Mutating a minibinder against EthD

The target was the ethyl tert-butyl ether degradation protein EthD from Actinomycetes.

Target sequence: MYRLTVLYPPPADPDHFREYYVNTHLPLAAKLPGLRAMRYSLDVRAAGGGDSPYFAIFEGDFDSQDAMIAALSSDEGKAVNADVANYATGGAQVIHYAPVAGT

Starting binder sequence: GIREDFRRNAEGMLAARRQSEAFNIGADFYSEVKRAMETLGPGEREAYERVLRFVSRQVLQLFSAAQQGPEAFEEFKERLRRLLAQ

This is the structural model for those sequences.
């Protein structure tokens, strides 16, 4: 299992981000080929409950790193990528990793 | 303050545009190689599978360069142009 995570710093217009992300962007992301599961939050907080450097977080799970690359390189992946600028005025930090179960 | 907010948002927009460009370049590069693999016979497929794995690693490095900043991103794009031109 391989995870794609996107961290969104605060945007200039948080209300637009919330509305656009849920109603327009996430439906595009759900079409990514090989995406097994996705999760997101628009309520990201620092450990003390105060301001976080991130406004939102996305997680998408794939079978492998190769599956993630194929998805990002598909027509659906290009559409998702082209859409990010419509809401993410604070940018987007993309990271990916193979999670290991904690014990 | 307000000046820091403006700078942060401008830098965020530029970073988002770099990531978008990286994805487009990577997707085009990957798709071009994958399409070439569809025209090969069985004896050539193994060689192109090795090329596709190499391309996937380059796409990942391109994403990383875009996250590092504009200088790293421009340097990696130039490296890719030279690689594709050979």
């Amino acid at each position: 299992m391989y995870r794609l995570t996107v961290l969104y710093p605060p945007p200039a217009d948080p209300d637009h981000f919330r509305e656009y992300y849920v109603n327009t962007h996430l439906p595009l992301a759900a079409k990514l080929p090989g995406l097994r599961a996705m999760r997101y939050s628009l309520d990201v907080r620092a450990a003390g409950g105060g301001d976080s450097p991130y406004f939102a977080i996305f997680e998408g799970d794939f079978d492998s790193q190769d599956a993630m690359i194929a998805a990002l390189s598909s027509d659906e992946g290009k559409a998702v990528n082209a859409d990010v600028a419509n809401y993410a005025t604070g940018g987007a930090q993309v990271i990916h990793y193979a999670p290991v179960a904690g014990t | 303050g307000i000046r820091e907010d403006f700078r942060r948002n401008a830098e965020g927009m530029l970073a988002a545009r770099r990531q978008s460009e990286a994805f487009n370049i990577g997707a085009d590069f990957y798709s071009e190689v994958k399409r070439a693999m569809e025209t090969l016979g069985p004896g050539e497929r193994e060689a192109y599978e090795r090329v596709l794995r190499f391309v996937s690693r380059q796409v990942l490095q391109l994403f990383s360069a875009a996250q590092q900043g504009p200088e790293a991103f421009e340097e990696f794009k130039e490296r890719l142009r030279r690689l594709l031109a050979q």

All structures and binding effects described here were computed, and none was measured in an experiment.

The first variant put lysine in place of Ser31 on the binder's second helix and leucine in place of Gln67 on its third. It ranked worse than the starting design. Ser31 had grazed target Ser73, and Gln67 had hydrogen-bonded to the backbone of target Val94, which a leucine side chain cannot do. The variant could not be placed reliably on the target, and neither mutation could be blamed separately.

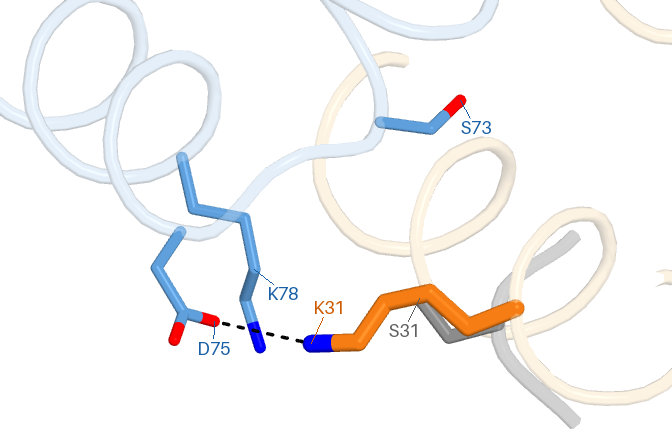
Lysine in place of binder Ser31 near target Ser73, Asp75 and Lys78, with the old side chain gray, the new one orange and target residues blue. Each close-up shows one of several predicted models, with close polar atoms joined by dashes; the description keeps to bonds found in a majority of the models.

With arginine in place of Ser20 on the second helix, computed binding went down. The serine had hydrogen-bonded to target Asn81 through both backbone and side chain. A long, charged arginine may have been unable to keep that close arrangement, although no dependable structure emerged to show it.

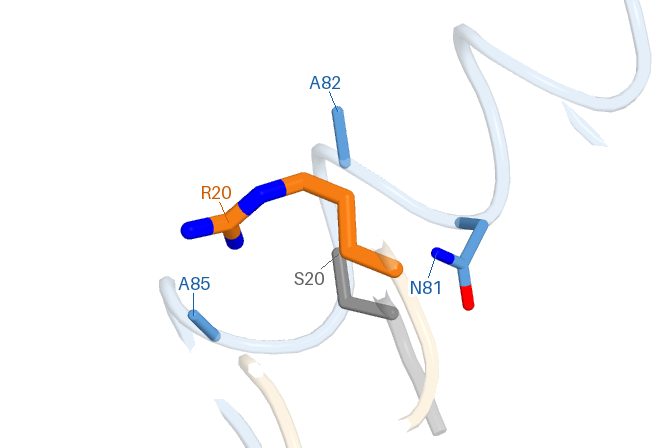
Arginine in place of binder Ser20, with target Asn81, Ala82 and Ala85.

Isoleucine in place of Leu60 on the third helix was predicted to strengthen binding, and this became the best design so far. Both side chains lay against target Gln65, Ile69 and His96, while elsewhere binder Asn24 gained a hydrogen bond to target Asn81. Isoleucine branches closer to the backbone, which may have adjusted the fit while keeping the contact hydrophobic.

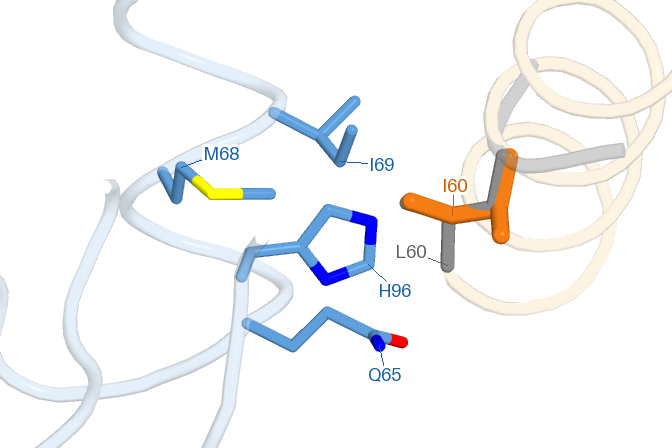
Isoleucine in place of binder Leu60, with target Gln65, Met68, Ile69 and His96.

Serine in place of Ala27 on the second helix, together with alanine in place of Gln58 on the third, ranked far worse. Ala27 had nestled against target Ser73 and Lys78, whereas Gln58 had no lasting contact. That made position 27 the likelier cause, but the mutations came together and the variant's placement was uncertain.

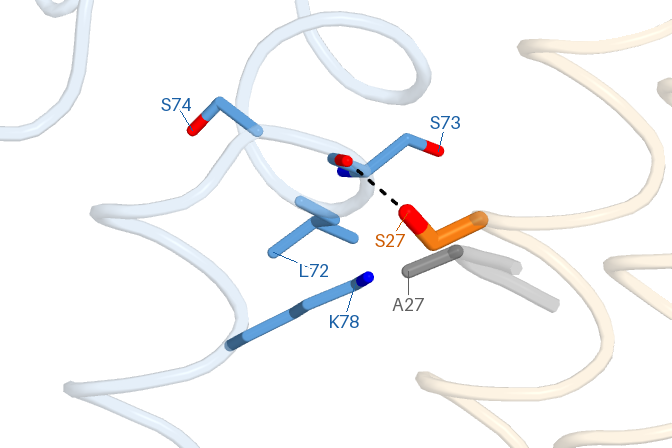
Serine in place of binder Ala27, with target Leu72, Ser73, Ser74 and Lys78.

The next variant paired serine in place of Ala27 with arginine in place of Thr39, also on the second helix. Computed binding fell sharply. Thr39 had not steadily engaged the target, and again no trustworthy complex emerged. The shared serine drew more suspicion, though it had not been isolated.

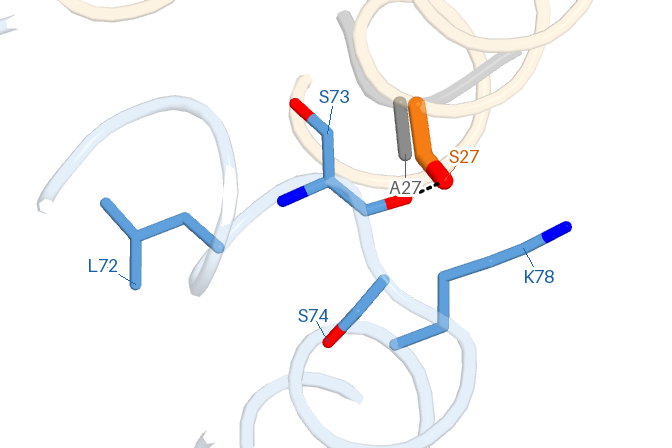
Serine in place of binder Ala27, beside target Leu72, Ser73, Ser74 and Lys78.

Glutamine in place of Ser31 was computed to be highly favorable, and it joined Ile60 in the best design so far. Where serine had only brushed target Ser73, glutamine hydrogen-bonded to that residue's backbone and to target Asp75. Its longer reach and neutral amide apparently suited this polar patch. The gain came despite binder Met13 losing contact with target Thr89 and binder Asn24 losing its bond to target Asn81.

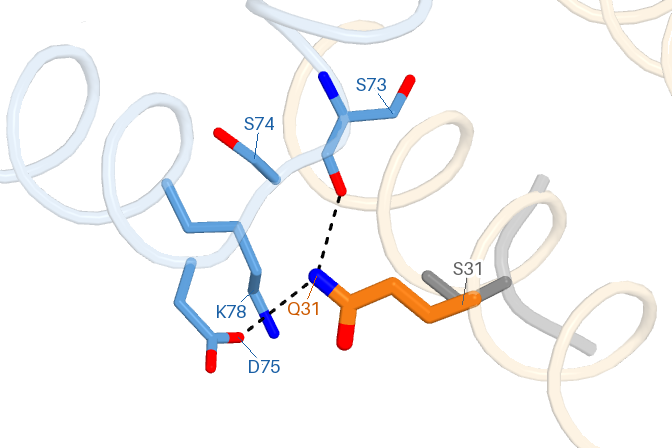
Glutamine in place of binder Ser31, with target Ser73, Ser74, Asp75 and Lys78.

On its own, serine in place of Ala27 was predicted to weaken binding greatly. It kept alanine's contacts with target Ser73 and Lys78 and added a hydrogen bond to the Ser73 backbone. Binder Ile60 regained target His96 and binder Gln67 regained its bond to target Val94, while binder Phe23 lost touch with that valine. These contacts did not readily explain the drop. Perhaps, in this orientation, shielding the hydroxyl from water cost more than its bond repaid.

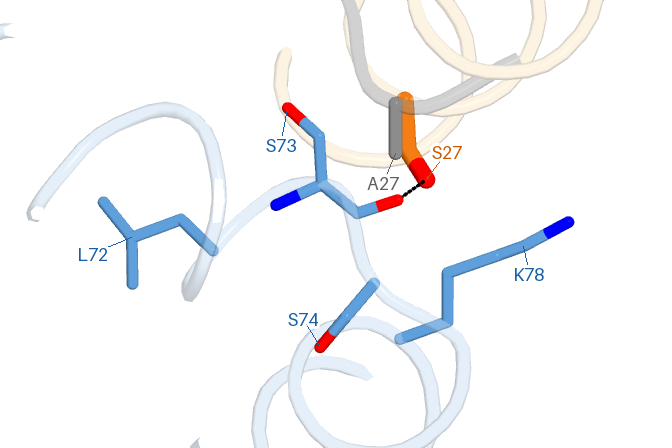
Serine in place of binder Ala27, near target Leu72, Ser73, Ser74 and Lys78.

Phenylalanine in place of Ser56 on the third helix ranked far worse. The small serine had rested against target Ile69. Although an aromatic ring can suit a hydrophobic neighbor, there may have been no room for one here. The variant's position was too uncertain to confirm this.

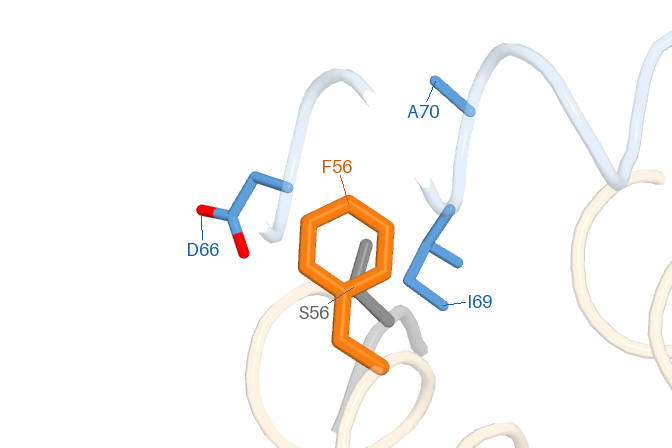
Phenylalanine in place of binder Ser56, with target Asp66, Ile69 and Ala70.

Combining serine in place of Ala27 with leucine in place of Gln67 was expected to hurt substantially. Ser27 again bonded to the backbone of target Ser73. Gln67 had no steady partner in the best design so far, and leucine only skimmed target Val94. The serine alone had caused a large loss, which the leucine did not rescue.

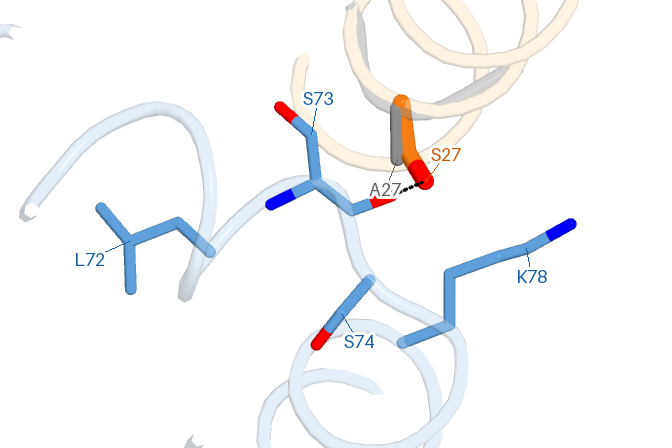
Serine in place of binder Ala27, shown with target Leu72, Ser73, Ser74 and Lys78.

With glutamine in place of Phe23 on the second helix, computed binding dropped steeply. The ring had lain against target Asn81 and Val94, and without it the binder had no reliable placement. A flexible, polar side chain probably could not replace that broad nonpolar surface.

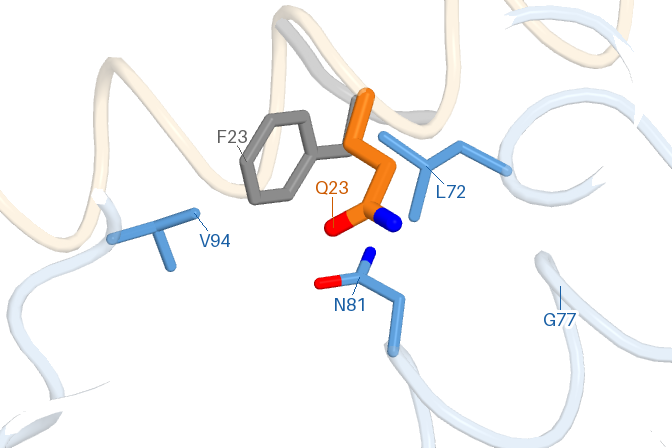
Glutamine in place of binder Phe23, overlaid on the earlier design's pose, with target Leu72, Gly77, Asn81 and Val94.

Proline in place of Arg17, in a binder loop, came together with serine in place of Ala27. The pair ranked better, and both were carried forward. Neither residue at position 17 held onto the target, but the binder shifted. Binder Gln19 took over from Ser20 in hydrogen-bonding to target Asn81, and binder Phe23 traded target Val94 for Leu72 and Lys78. Ser27 sat against target Ser73 and Lys78 without its earlier hydrogen bond. Since serine alone had been strongly unfavorable, proline's restricted backbone plausibly reseated the binder in a way that accommodated it. Proline was not tried alone.

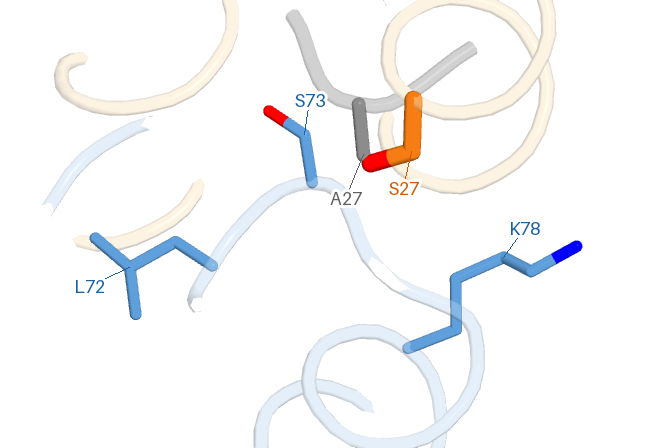
Serine in place of binder Ala27, with target Leu72, Ser73 and Lys78.

Asparagine in place of Phe63 on the third helix was computed to be very unfavorable. Phenylalanine had spanned target Leu72, Val80, Asn81 and Val94. Asparagine lost Val80 and scarcely reached the others, suggesting that this largely hydrophobic patch needed a big nonpolar side chain to cover it.

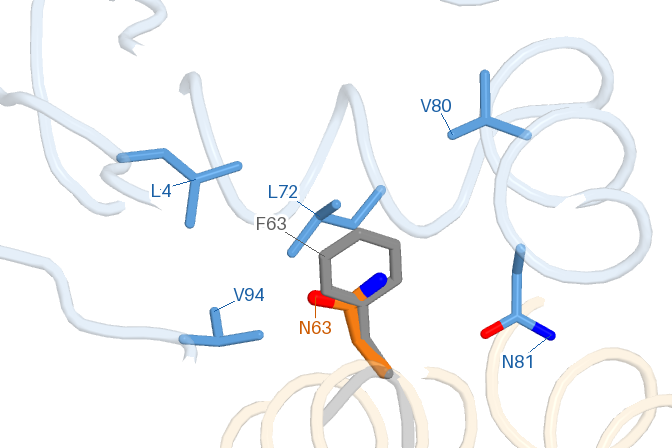
Asparagine in place of binder Phe63, with target Leu4, Leu72, Val80, Asn81 and Val94.

Valine in place of Ile60 left computed binding about the same, so isoleucine stayed. Firm contacts with target Ile69 and His96 gave way to glancing ones with Met68, Ile69, Leu72 and His96. Valine shares isoleucine's branching next to the backbone, and that shape may have mattered more than length.

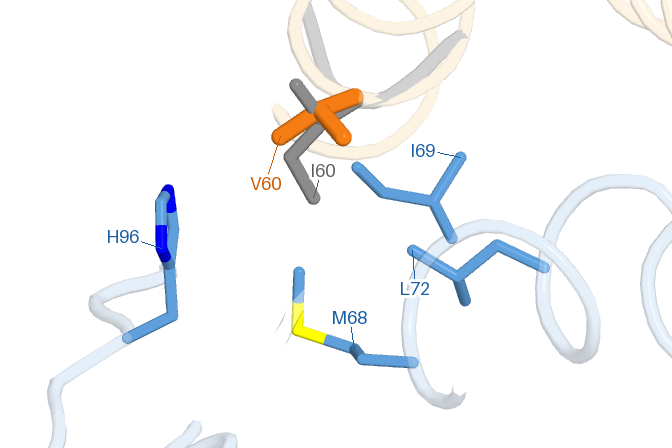
Valine in place of binder Ile60, with target Met68, Ile69, Leu72 and His96.

Lysine in place of Ser56 was predicted to weaken binding. It kept the contact with target Ile69 and formed a salt bridge with target Asp66. On the neighboring helix, however, binder Ser27 lost target Lys78 and binder Tyr30 lost target Ala70. Surface salt bridges often yield little because water competes for the charges, and this one may not have repaid the disturbance. Like the phenylalanine result, this suggested a preference for a small residue.

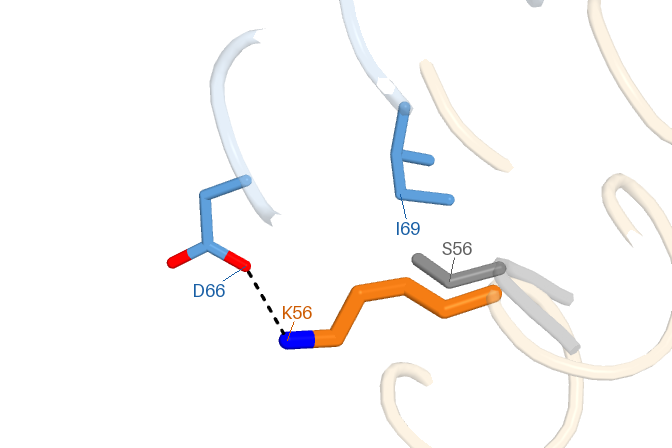
Lysine in place of binder Ser56, with target Asp66 and Ile69.

A variant with valine in place of Ser64 on the third helix ranked about level with the best design so far and was not kept. Either side chain touched target Val94, so the extra hydrophobic surface found no new partner.

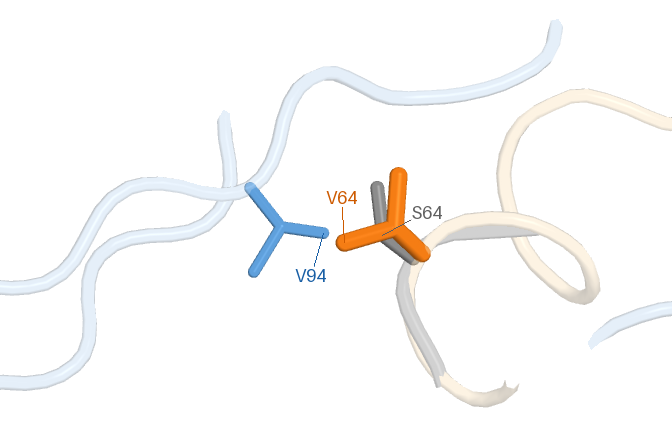
Valine in place of binder Ser64, with target Val94.

Tyrosine in place of Leu62, also on the third helix, sent computed binding far down. Leucine had made only faint contact with target Asn81, and tyrosine made no steady contact at all. Meanwhile, binder Val59 lost target Leu72 and binder Phe63 lost target Val80. The larger ring may have acted indirectly, by unsettling its neighbors.

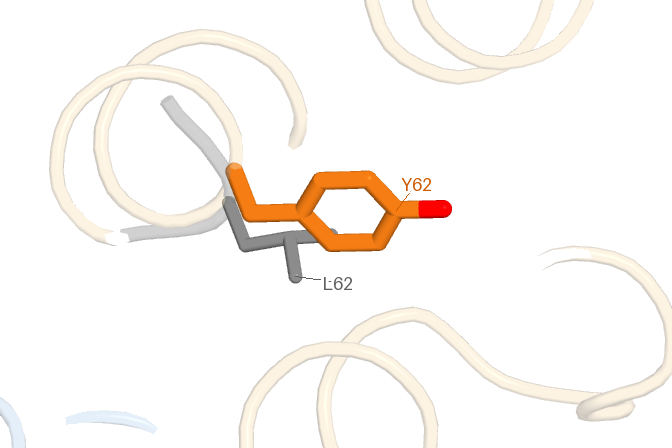
Tyrosine in place of binder Leu62, with no target residue close enough to draw.

Glutamine in place of Phe23 plus threonine in place of Ser27 was expected to hurt badly. Phe23 had contacted target Leu72, Lys78 and Asn81, and Ser27 had contacted target Ser73 and Lys78. No dependable arrangement was found for the variant. Losing the ring had been costly before and could have sufficed, leaving threonine's effect unknown.

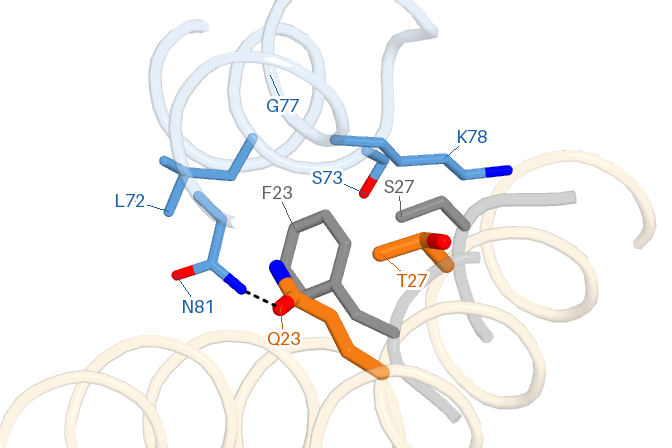
Threonine in place of binder Ser27 and glutamine in place of binder Phe23, with target Leu72, Ser73, Gly77, Lys78 and Asn81.

Leucine in place of Gln67, this time alone, was predicted to strengthen binding and entered the best design so far. It preserved glutamine's contacts with target Val84, Ala92 and Val94, including a backbone-to-backbone hydrogen bond with Ala92, and also reached target Val6 and Tyr8. A nonpolar side chain probably suited this hydrophobic pocket better than an amide. Its earlier appearances had involved second mutations and preceded the binder's shift, which may have brought the pocket within reach.

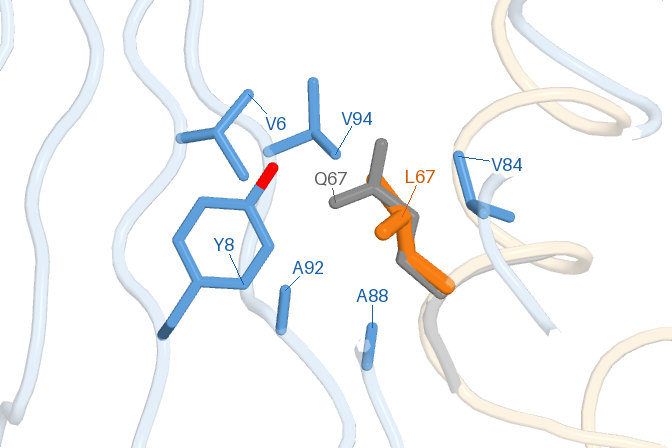
Leucine in place of binder Gln67, with target Val6, Tyr8, Val84, Ala88, Ala92 and Val94.

Leucine in place of Ser27 together with aspartate in place of Gln31 ranked far worse. Ser27 had fitted against target Ser73 and Lys78, and Gln31 had bonded to the Ser73 backbone. Leucine may have been too bulky, while aspartate would have shortened the reach and brought negative charge near target Asp75. With paired mutations and no reliable structure, these explanations could not be separated.

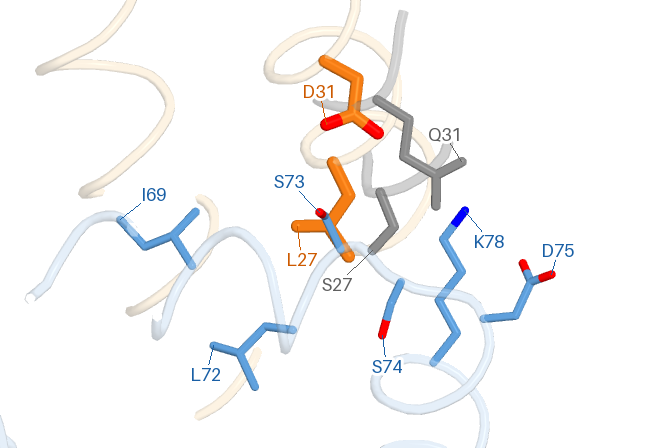
Leucine in place of binder Ser27 and aspartate in place of binder Gln31, with target Ile69, Leu72, Ser73, Ser74, Asp75 and Lys78.

The best design overall carried Pro17, Ser27, Gln31, Ile60 and Leu67. It ranked far better than the starting design, and its interface was predicted with confidence.

Final binder sequence: GIREDFRRNAEGMLAAPRQSEAFNIGSDFYQEVKRAMETLGPGEREAYERVLRFVSRQVIQLFSAALQGPEAFEEFKERLRRLLAQ

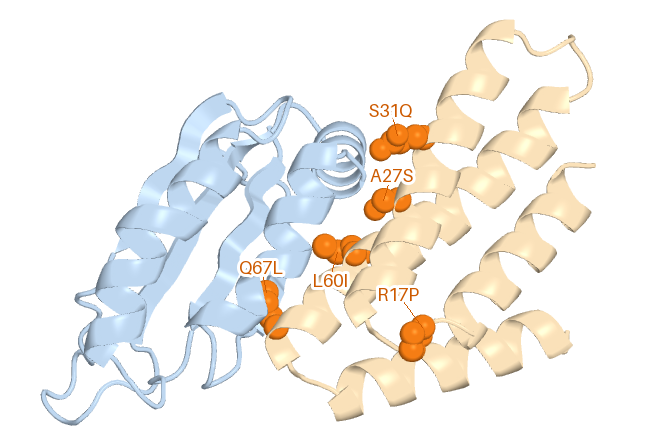
The whole final complex, with the target pale blue, the binder pale orange and side chains that differ from the start as orange spheres.

Against EthD, the predictions favored a hydrophobic center built from two binder helices. Phe23 and Phe63 supplied large rings around target Leu72 and Asn81, isoleucine or valine at position 60 lay by target Met68 and Ile69, and Leu67 reached the pocket lined by target Val6, Tyr8, Val84, Ala92 and Val94. Binder Tyr30 and Val59 added contacts but were never varied.

Around that center, the predictions favored glutamine at binder position 31 to reach the backbone of target Ser73, and small residues at positions 27 and 56, with Ser27 appearing in an improvement only alongside Pro17. Binder Gln19 hydrogen-bonded to target Asn81, and binder Asp28 formed a salt bridge with target Lys78. The predictions argued against replacing either central ring with a polar amide, adding bulk at positions 20, 56 or 62, and assuming that one new hydrogen bond or salt bridge would improve the interface as a whole.